# Designing an antibody Fv against a DUF7660 family protein

The target, a DUF7660 family protein from Alteromonadales: MNKPSVNSKSELLSLIKSLSSENPDSWENKTASDFVEALGAWLNDADGYYKNFNLAVGADTPSWQLFADAIQAARHYE

The starting Fv, numbered sequentially along each chain: VH: EVQLQQFGAELVKPGASVKISCKASGYTTTSLNMDWVKQSHGKSLEWIGDIFEAIFFEVYNQKFKGKATLTVDKSSSTAYMELRSLTSEDTAIYYCARIRRKEGFHWGQGTSVTVSS VL: DIVMTQSPSSLSVSAGEKVTMSCKSSQSLLNFNRNKIRLAWYQQKPGQPPKLLISGASTRASGVPDRFTGSGSGTDFTLTISSVQAEDLAVYYCQNLKKFPYTFGAGTKLELK

Computed backbone of the complex, before any changes:
Amino acid sequence: MNKPSVNSKSELLSLIKSLSSENPDSWENKTASDFVEALGAWLNDADGYYKNFNLAVGADTPSWQLFADAIQAARHYE
Amino acid sequence: EVQLQQFGAELVKPGASVKISCKASGYTTTSLNMDWVKQSHGKSLEWIGDIFEAIFFEVYNQKFKGKATLTVDKSSSTAYMELRSLTSEDTAIYYCARIRRKEGFHWGQGTSVTVSS
Amino acid sequence: DIVMTQSPSSLSVSAGEKVTMSCKSSQSLLNFNRNKIRLAWYQQKPGQPPKLLISGASTRASGVPDRFTGSGSGTDFTLTISSVQAEDLAVYYCQNLKKFPYTFGAGTKLELK
Repeated sequence: MNKPSVNSKSELLSLIKSLSSENPDSWENKTASDFVEALGAWLNDADGYYKNFNLAVGADTPSWQLFADAIQAARHYE
Repeated sequence: EVQLQQFGAELVKPGASVKISCKASGYTTTSLNMDWVKQSHGKSLEWIGDIFEAIFFEVYNQKFKGKATLTVDKSSSTAYMELRSLTSEDTAIYYCARIRRKEGFHWGQGTSVTVSS
Repeated sequence: DIVMTQSPSSLSVSAGEKVTMSCKSSQSLLNFNRNKIRLAWYQQKPGQPPKLLISGASTRASGVPDRFTGSGSGTDFTLTISSVQAEDLAVYYCQNLKKFPYTFGAGTKLELK
């Protein structure tokens, strides 16, 4: 599975535009409150994902990629 | 309610590969997040890995890196696990499971893989 | 890796008796963010897949009889069956859901005399 990289504000905004056009009924986390809770839960767990993948990006350092990963996960992380 | 459908039994020769399917139904969502578990006869459950399609991550138990490959086909709501270079130690029942983070695993029926010696 | 240790490996009891089994983790299973315990118990009857029995160390899954009680915190967890019935013949597994790998205990097999 090929993970698209997000390395700039412009790329992040393009991703957000795509996500905002999705049908919210297709998400596990359908309300703003559920989404925000899922965002926090994923970020708390994220080191497990990044360390297993041997990525240079870590969950403790802000980056465009971390932001992109978090908002994508929050749709479905339950 | 989400249901996971696994099929059959696979009888395979040493050295071959096998690809096991797990079809999810009852989903209203467009993303698959699936875990896989091995259960050998007389042994406990071993977590193989997780595939989280929404963020393009696959995470493997170190024991199964190089043995198992996890994929998803989003259009058919089907998850796959391929096991390569089969030996008799790979003879087991293989489960797919949907993780509900607040609860735990919700399991498929399992696929029995037998590697003939 | 979080090591999950279950004891005893098997139990043989009469119907109607109270059964208690132990699960210990090598690290705390408390989720800091939510003050929740990331432990699940499963029941596996012969010839069947595992079935979720208890979530969050103490919350019964839908349809689970109230004779099943999960308790404990931190690293020490207990599953209790208050009055064992014939259909409870199974192996019971605990699982770490705090971090990868999601490890399981070796199981406690419940047999009826």

Nothing was measured in a lab; every structure and outcome here was a computational prediction.

## The heavy-chain CDR-H2 loop

The first step paired heavy-chain I55->H with heavy-chain R98->N. I55 had packed against target W42, D69, Q72 and A73, its backbone hydrogen-bonded to target K3, while R98 formed salt bridges with target E28 and E78. The prediction was a regression from the starting design, which remained the current lead. H55 kept only target Q72 and A73, and N98 had no steady partner. Lost packing or lost charge pairing could each have been responsible.

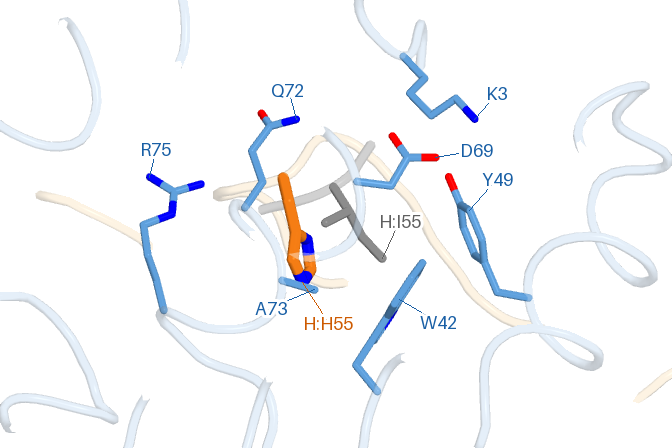
Heavy-chain I55->H, with the old side chain gray, the new one orange, and target residues including W42, Q72 and A73 blue. Only one of the repeated predictions is pictured each time, with dashes for its possible hydrogen bonds; the description keeps to bonds found in a majority of the models.

Heavy-chain A54->G trimmed a residue that lay against target H76 and hydrogen-bonded through its backbone to target R75. The variant was predicted to bind just like the current lead. G54 only grazed target Q72 and R75, but a new hydrogen bond from heavy-chain T30 to target H76 may have compensated.

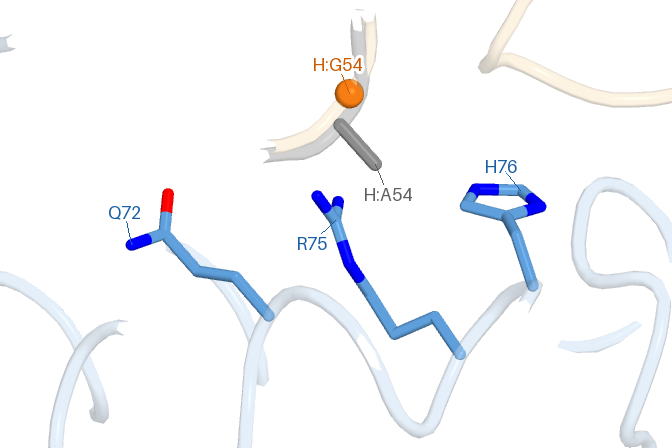
Heavy-chain A54->G beside target Q72, R75 and H76.

Heavy-chain I55->R put a long, charged side chain where isoleucine had met target W42 and A73. Predicted binding deteriorated. The arginine could not be placed with confidence, so a poor fit to this partly nonpolar site was only an inference.

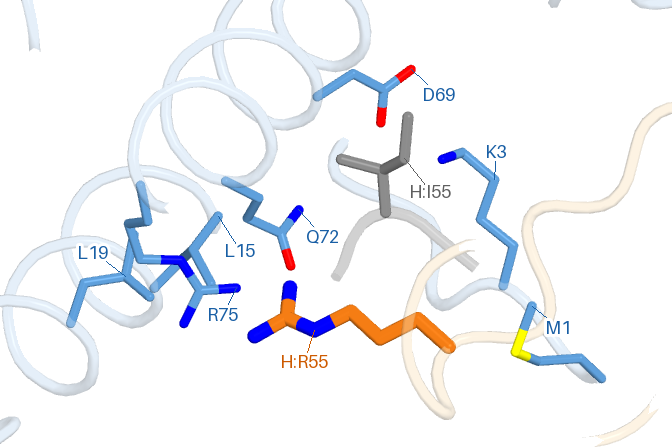
Heavy-chain I55->R, laid onto the earlier design's pose, near target K3, D69, Q72 and R75.

Heavy-chain F52->I removed a ring that touched target Y49, A73, H76 and Y77. In the model, the swap appeared neutral. I52 retained only target Y77, while heavy-chain R101 gained polar contacts with target E28, N29 and D34, perhaps offsetting the loss.

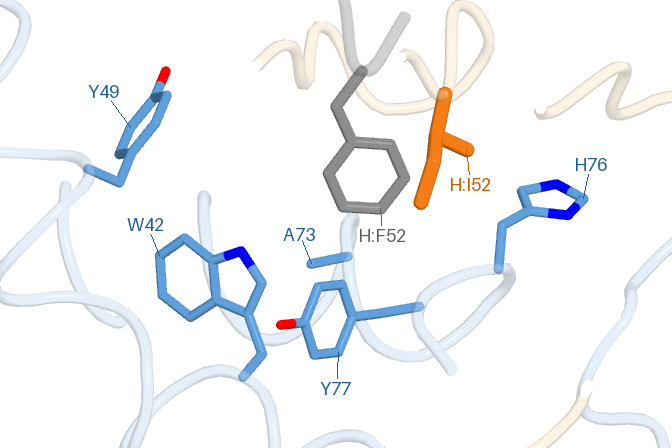
Heavy-chain F52->I among target Y49, A73, H76 and Y77.

## Light-chain loops and the heavy-chain contacts

Heavy-chain F56->W came with light-chain R34->S. F56 had rested on target M1, K3 and P4, whereas R34 had no stable contact. The pair left an equally good predicted binder. W56 also reached target N2 and Q72, but covering more of the target brought no evident net benefit.

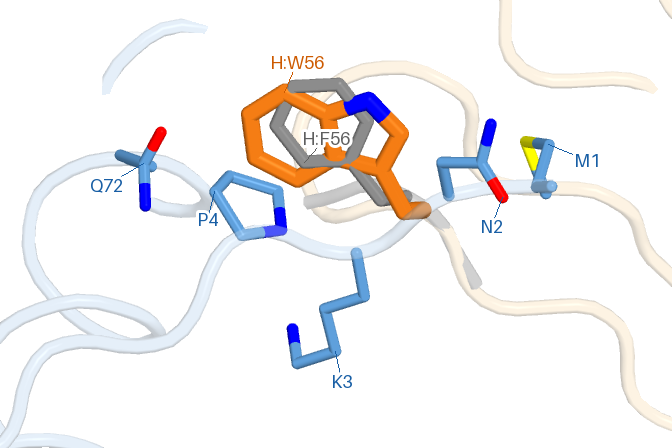
Heavy-chain F56->W against target M1, N2, K3, P4 and Q72.

The next step combined heavy-chain R98->K, at the salt bridges to target E28 and E78, with light-chain N31->D, at a position without a steady partner. The computed result was no change from the current lead. K98 lost both bridges despite keeping its charge. D31 hydrogen-bonded to target N44 but sat near the like-charged target D45, which now paired with heavy-chain K102. Gains and losses plausibly cancelled.

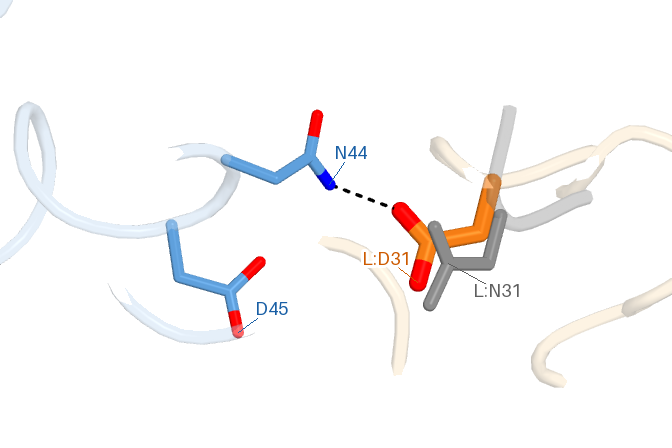
Light-chain N31->D beside target N44 and D45.

Heavy-chain R98->N returned, now with light-chain F100->A, which removed a ring lying on target G48 and Y49. This variant was expected to bind as well as the current lead. Neither new residue held a steady contact, although heavy-chain R101 took up a salt bridge to target E28. R98 thus seemed replaceable, making heavy-chain I55->H the likelier cause of the first step's loss.

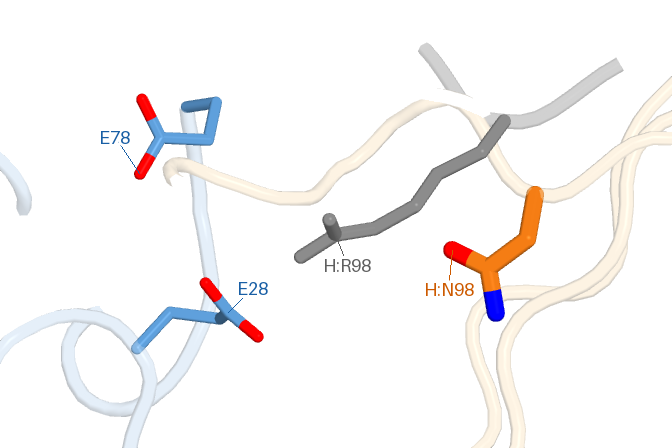
Heavy-chain R98->N near target E28 and E78.

Heavy-chain F52->V put a still smaller side chain in place of the ring beside target Y49, A73, H76 and Y77. Modelled binding persisted about unchanged. V52 merely brushed target H76, and heavy-chain R101 again gained hydrogen bonds to target E28 and N29. As with isoleucine, the interface seemed able to rearrange around the missing ring.

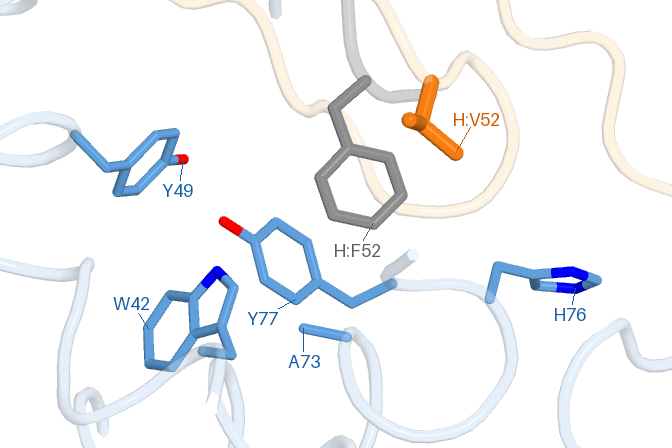
Heavy-chain F52->V among target Y49, A73, H76 and Y77.

Still on the starting design, heavy-chain T29->S was paired with light-chain N33->V. T29 had touched target S26, W27 and E28, hydrogen-bonding to E28; N33 had no lasting contact. With both in place, the Fv was predicted to outbind the current lead, and both were carried forward. S29 kept its packing on target W27 and E28, and V33 met target N44. Neighbouring light-chain R34 now reached target A41 and the backbone of target E78, while heavy-chain I55 added target Y49. Greater light-chain involvement may have helped, though neither swap was tested alone.

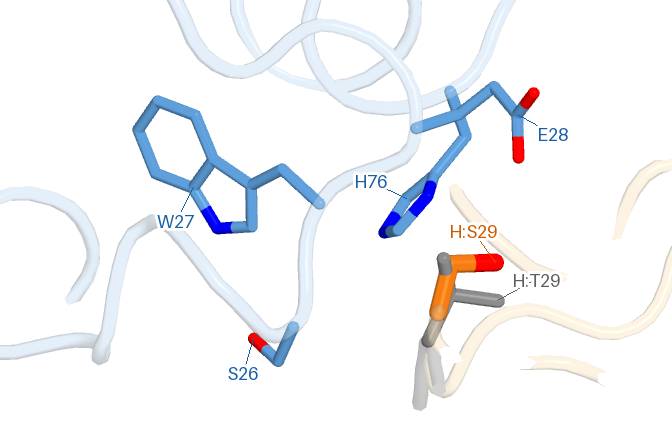
Heavy-chain T29->S beside target S26, W27, E28 and H76.

## CDR-H2 and the charged CDR-H3 loop

Heavy-chain E58->F replaced an acidic residue that only skimmed target M1, N52 and F53 in the current lead. It left a weaker predicted binder. F58 did pack against target M1 and F53, but heavy-chain I55 lost target Y49. The new packing may not have repaid the loss of charge or the disturbance nearby.

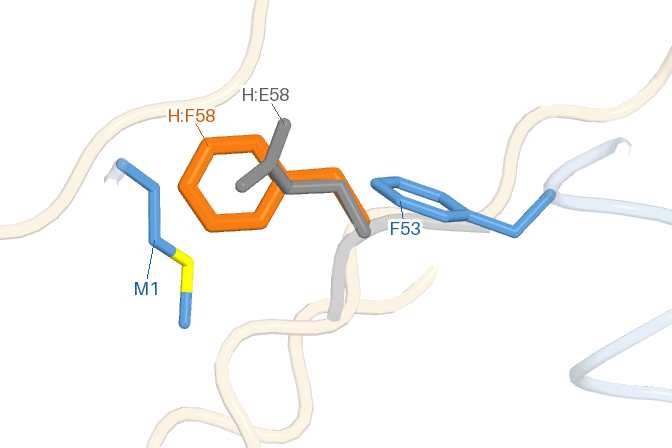
Heavy-chain E58->F beside target M1 and F53.

Heavy-chain F57->R and R101->Y were tried together. F57 had nestled among target K3, Y49, Y50, F53 and L55, and R101 had hydrogen-bonded to target N29 and, through its backbone, target E78. The prediction showed no real change from the current lead. R57 kept all that packing except target L55 and formed a salt bridge to target D69, possibly offset by repulsion from target K3. Y101 retained the backbone bond and hydrogen-bonded to target E37.

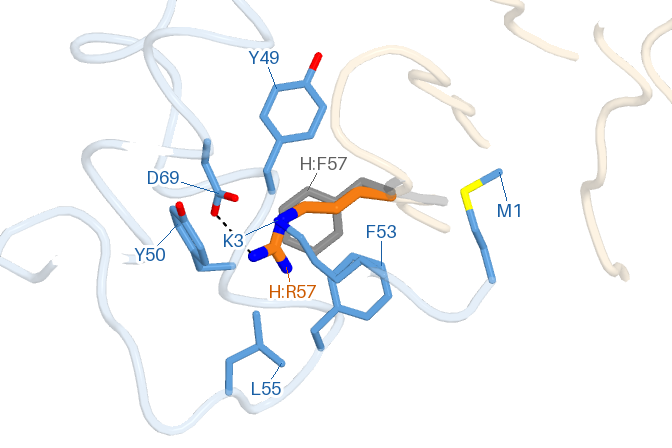
Heavy-chain F57->R among target K3, Y49, Y50, F53 and D69.

Heavy-chain R101->K, at those same bonds to target N29 and E78, accompanied light-chain R34->S. By now R34 had a salt bridge to target E37, besides contacts with target A41 and E78. The variant was predicted to bind more loosely. K101 kept both of its partners, but S34 had no steady one. This suggested that R34, apparently dispensable earlier, mattered once it had engaged the target, although the lysine could have contributed.

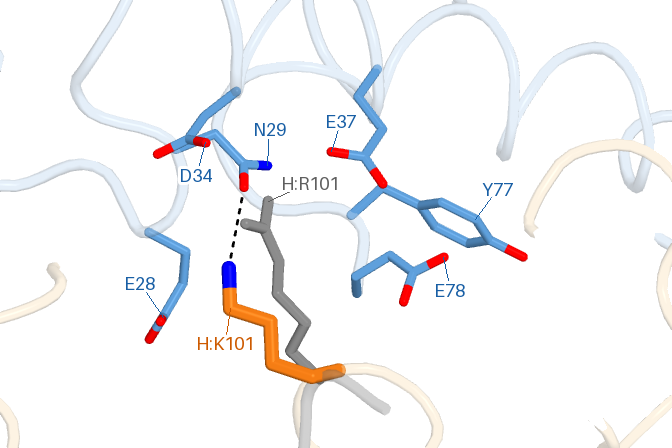
Heavy-chain R101->K near target N29, E37, Y77 and E78.

Heavy-chain E58->I placed a branched hydrophobe at the glancing contact with target M1, N52 and F53. Computed binding deteriorated. I58 lay against target M1, while heavy-chain I55 again lost target Y49. Both hydrophobic replacements had now fared poorly, hinting that this position preferred an acidic or polar side chain.

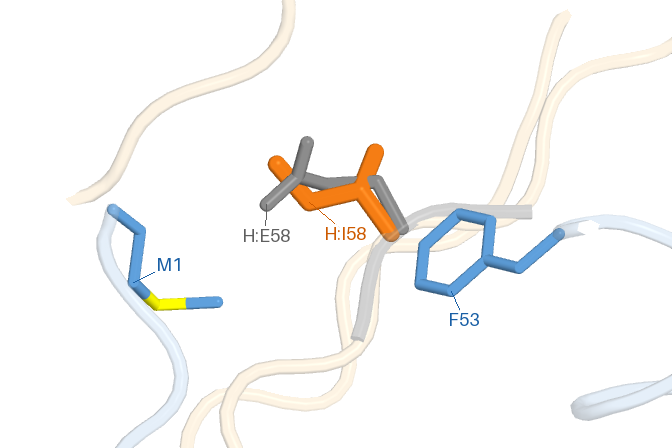
Heavy-chain E58->I beside target M1 and F53.

Heavy-chain F56->V and V59->F moved a ring along the loop. F56 had covered target M1, K3 and P4, and V59 had touched target Y49 and N52. In the model, the pair appeared to compromise binding. V56 traded target P4 for N2, and F59 lost target Y49. Backbone hydrogen bonds from heavy-chain I55 and Y60 to target K3 and N52 also disappeared, suggesting that the redistributed bulk unseated the loop.

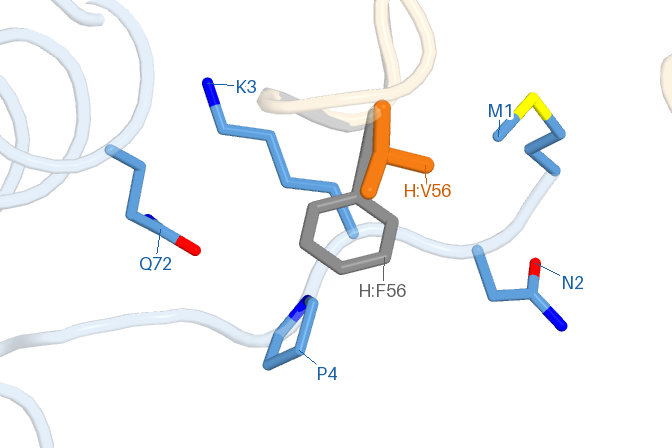
Heavy-chain F56->V against target M1, N2, K3 and P4.

## CDR-H1 alongside CDR-H2

Heavy-chain T30->K was combined with heavy-chain F57->Y. T30 had packed against target S26 and shared a backbone hydrogen bond with it, while F57 sat by target Y49, Y50 and F53. With these swaps, the Fv was predicted to underperform the current lead. K30 lost the hydrogen bond, whereas Y57 kept all of phenylalanine's partners. The missing bond was the visible cost, though placing a hydroxyl among nonpolar groups might also have hurt.

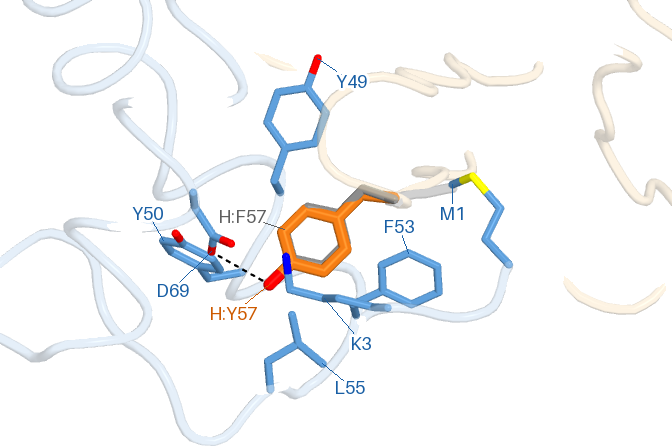
Heavy-chain F57->Y among target K3, Y49, Y50, F53 and L55.

Heavy-chain F57->M alone replaced the ring that touched target K3, Y49, Y50, F53 and L55. It left a stronger predicted binder, which became the current lead. M57 kept all but target L55, and heavy-chain K102 gained a salt bridge to target E37. The local contacts did not explain the gain. A flexible, uncharged chain may have fitted the aromatic cluster more comfortably, consistent with the earlier tolerance of flexible but charged arginine.

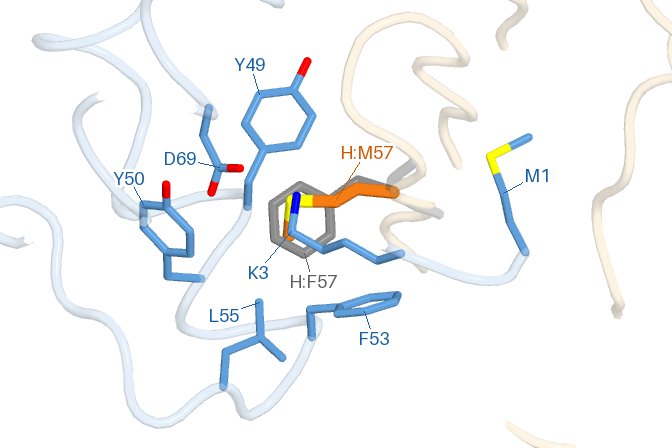
Heavy-chain F57->M among target K3, Y49, Y50, F53 and L55.

Heavy-chain S31->N came with heavy-chain E58->D. S31 had touched target H76, and in this lead E58 hydrogen-bonded to the backbone of target M1. The prediction was an improvement on the current lead, and both swaps were kept. N31 contacted target E28 as well as H76, while D58 stayed acidic and only grazed target M1 and F53. Heavy-chain T30 and K102 gained hydrogen bonds to target H76 and E78, respectively. This richer polar network may have helped, but neither swap could be credited separately.

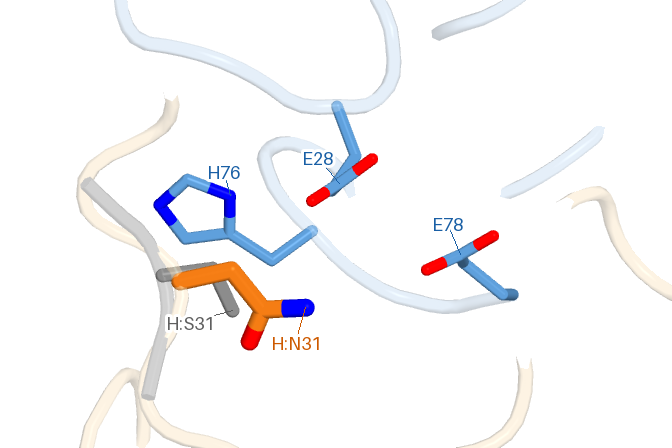
Heavy-chain S31->N near target E28, H76 and E78.

## The whole interface

The best design overall: VH: EVQLQQFGAELVKPGASVKISCKASGYTSTNLNMDWVKQSHGKSLEWIGDIFEAIFMDVYNQKFKGKATLTVDKSSSTAYMELRSLTSEDTAIYYCARIRRKEGFHWGQGTSVTVSS VL: DIVMTQSPSSLSVSAGEKVTMSCKSSQSLLNFVRNKIRLAWYQQKPGQPPKLLISGASTRASGVPDRFTGSGSGTDFTLTISSVQAEDLAVYYCQNLKKFPYTFGAGTKLELK

It carried heavy-chain T29->S, S31->N, F57->M and E58->D, plus light-chain N33->V. Its predicted binding was far better than the starting design's, and its interface was modelled with confidence.

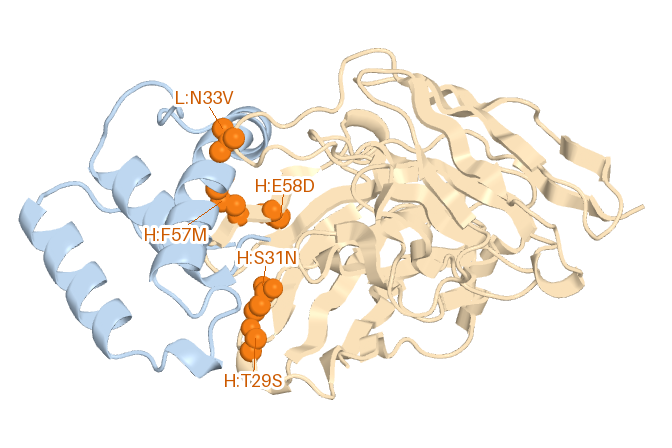
The final complex, with the target pale blue, the binder pale orange, and side chains that differ from the start as orange spheres.

The predictions favored a hydrophobic heavy-chain CDR-H2, with I55 against target W42, Y49 and A73, an aromatic residue at 56 over the target's N-terminus, flexible M57 among target Y49, Y50 and F53, and small V59 beside target N52. Around it, they favored polar heavy-chain T30 and N31 near target S26, E28 and H76. Basic residues faced the target's acidic E28, E37 and E78, namely heavy-chain R100 and K102 and light-chain R34. Heavy-chain positions 52, 54 and 98 seemed more forgiving.

The predictions disfavored arginine, and probably histidine, at heavy-chain 55, and hydrophobes in place of an acid at heavy-chain 58. Paired swaps also cautioned against moving the ring from heavy-chain 56 to 59, combining heavy-chain K30 with Y57, or removing light-chain R34 once it had engaged the target.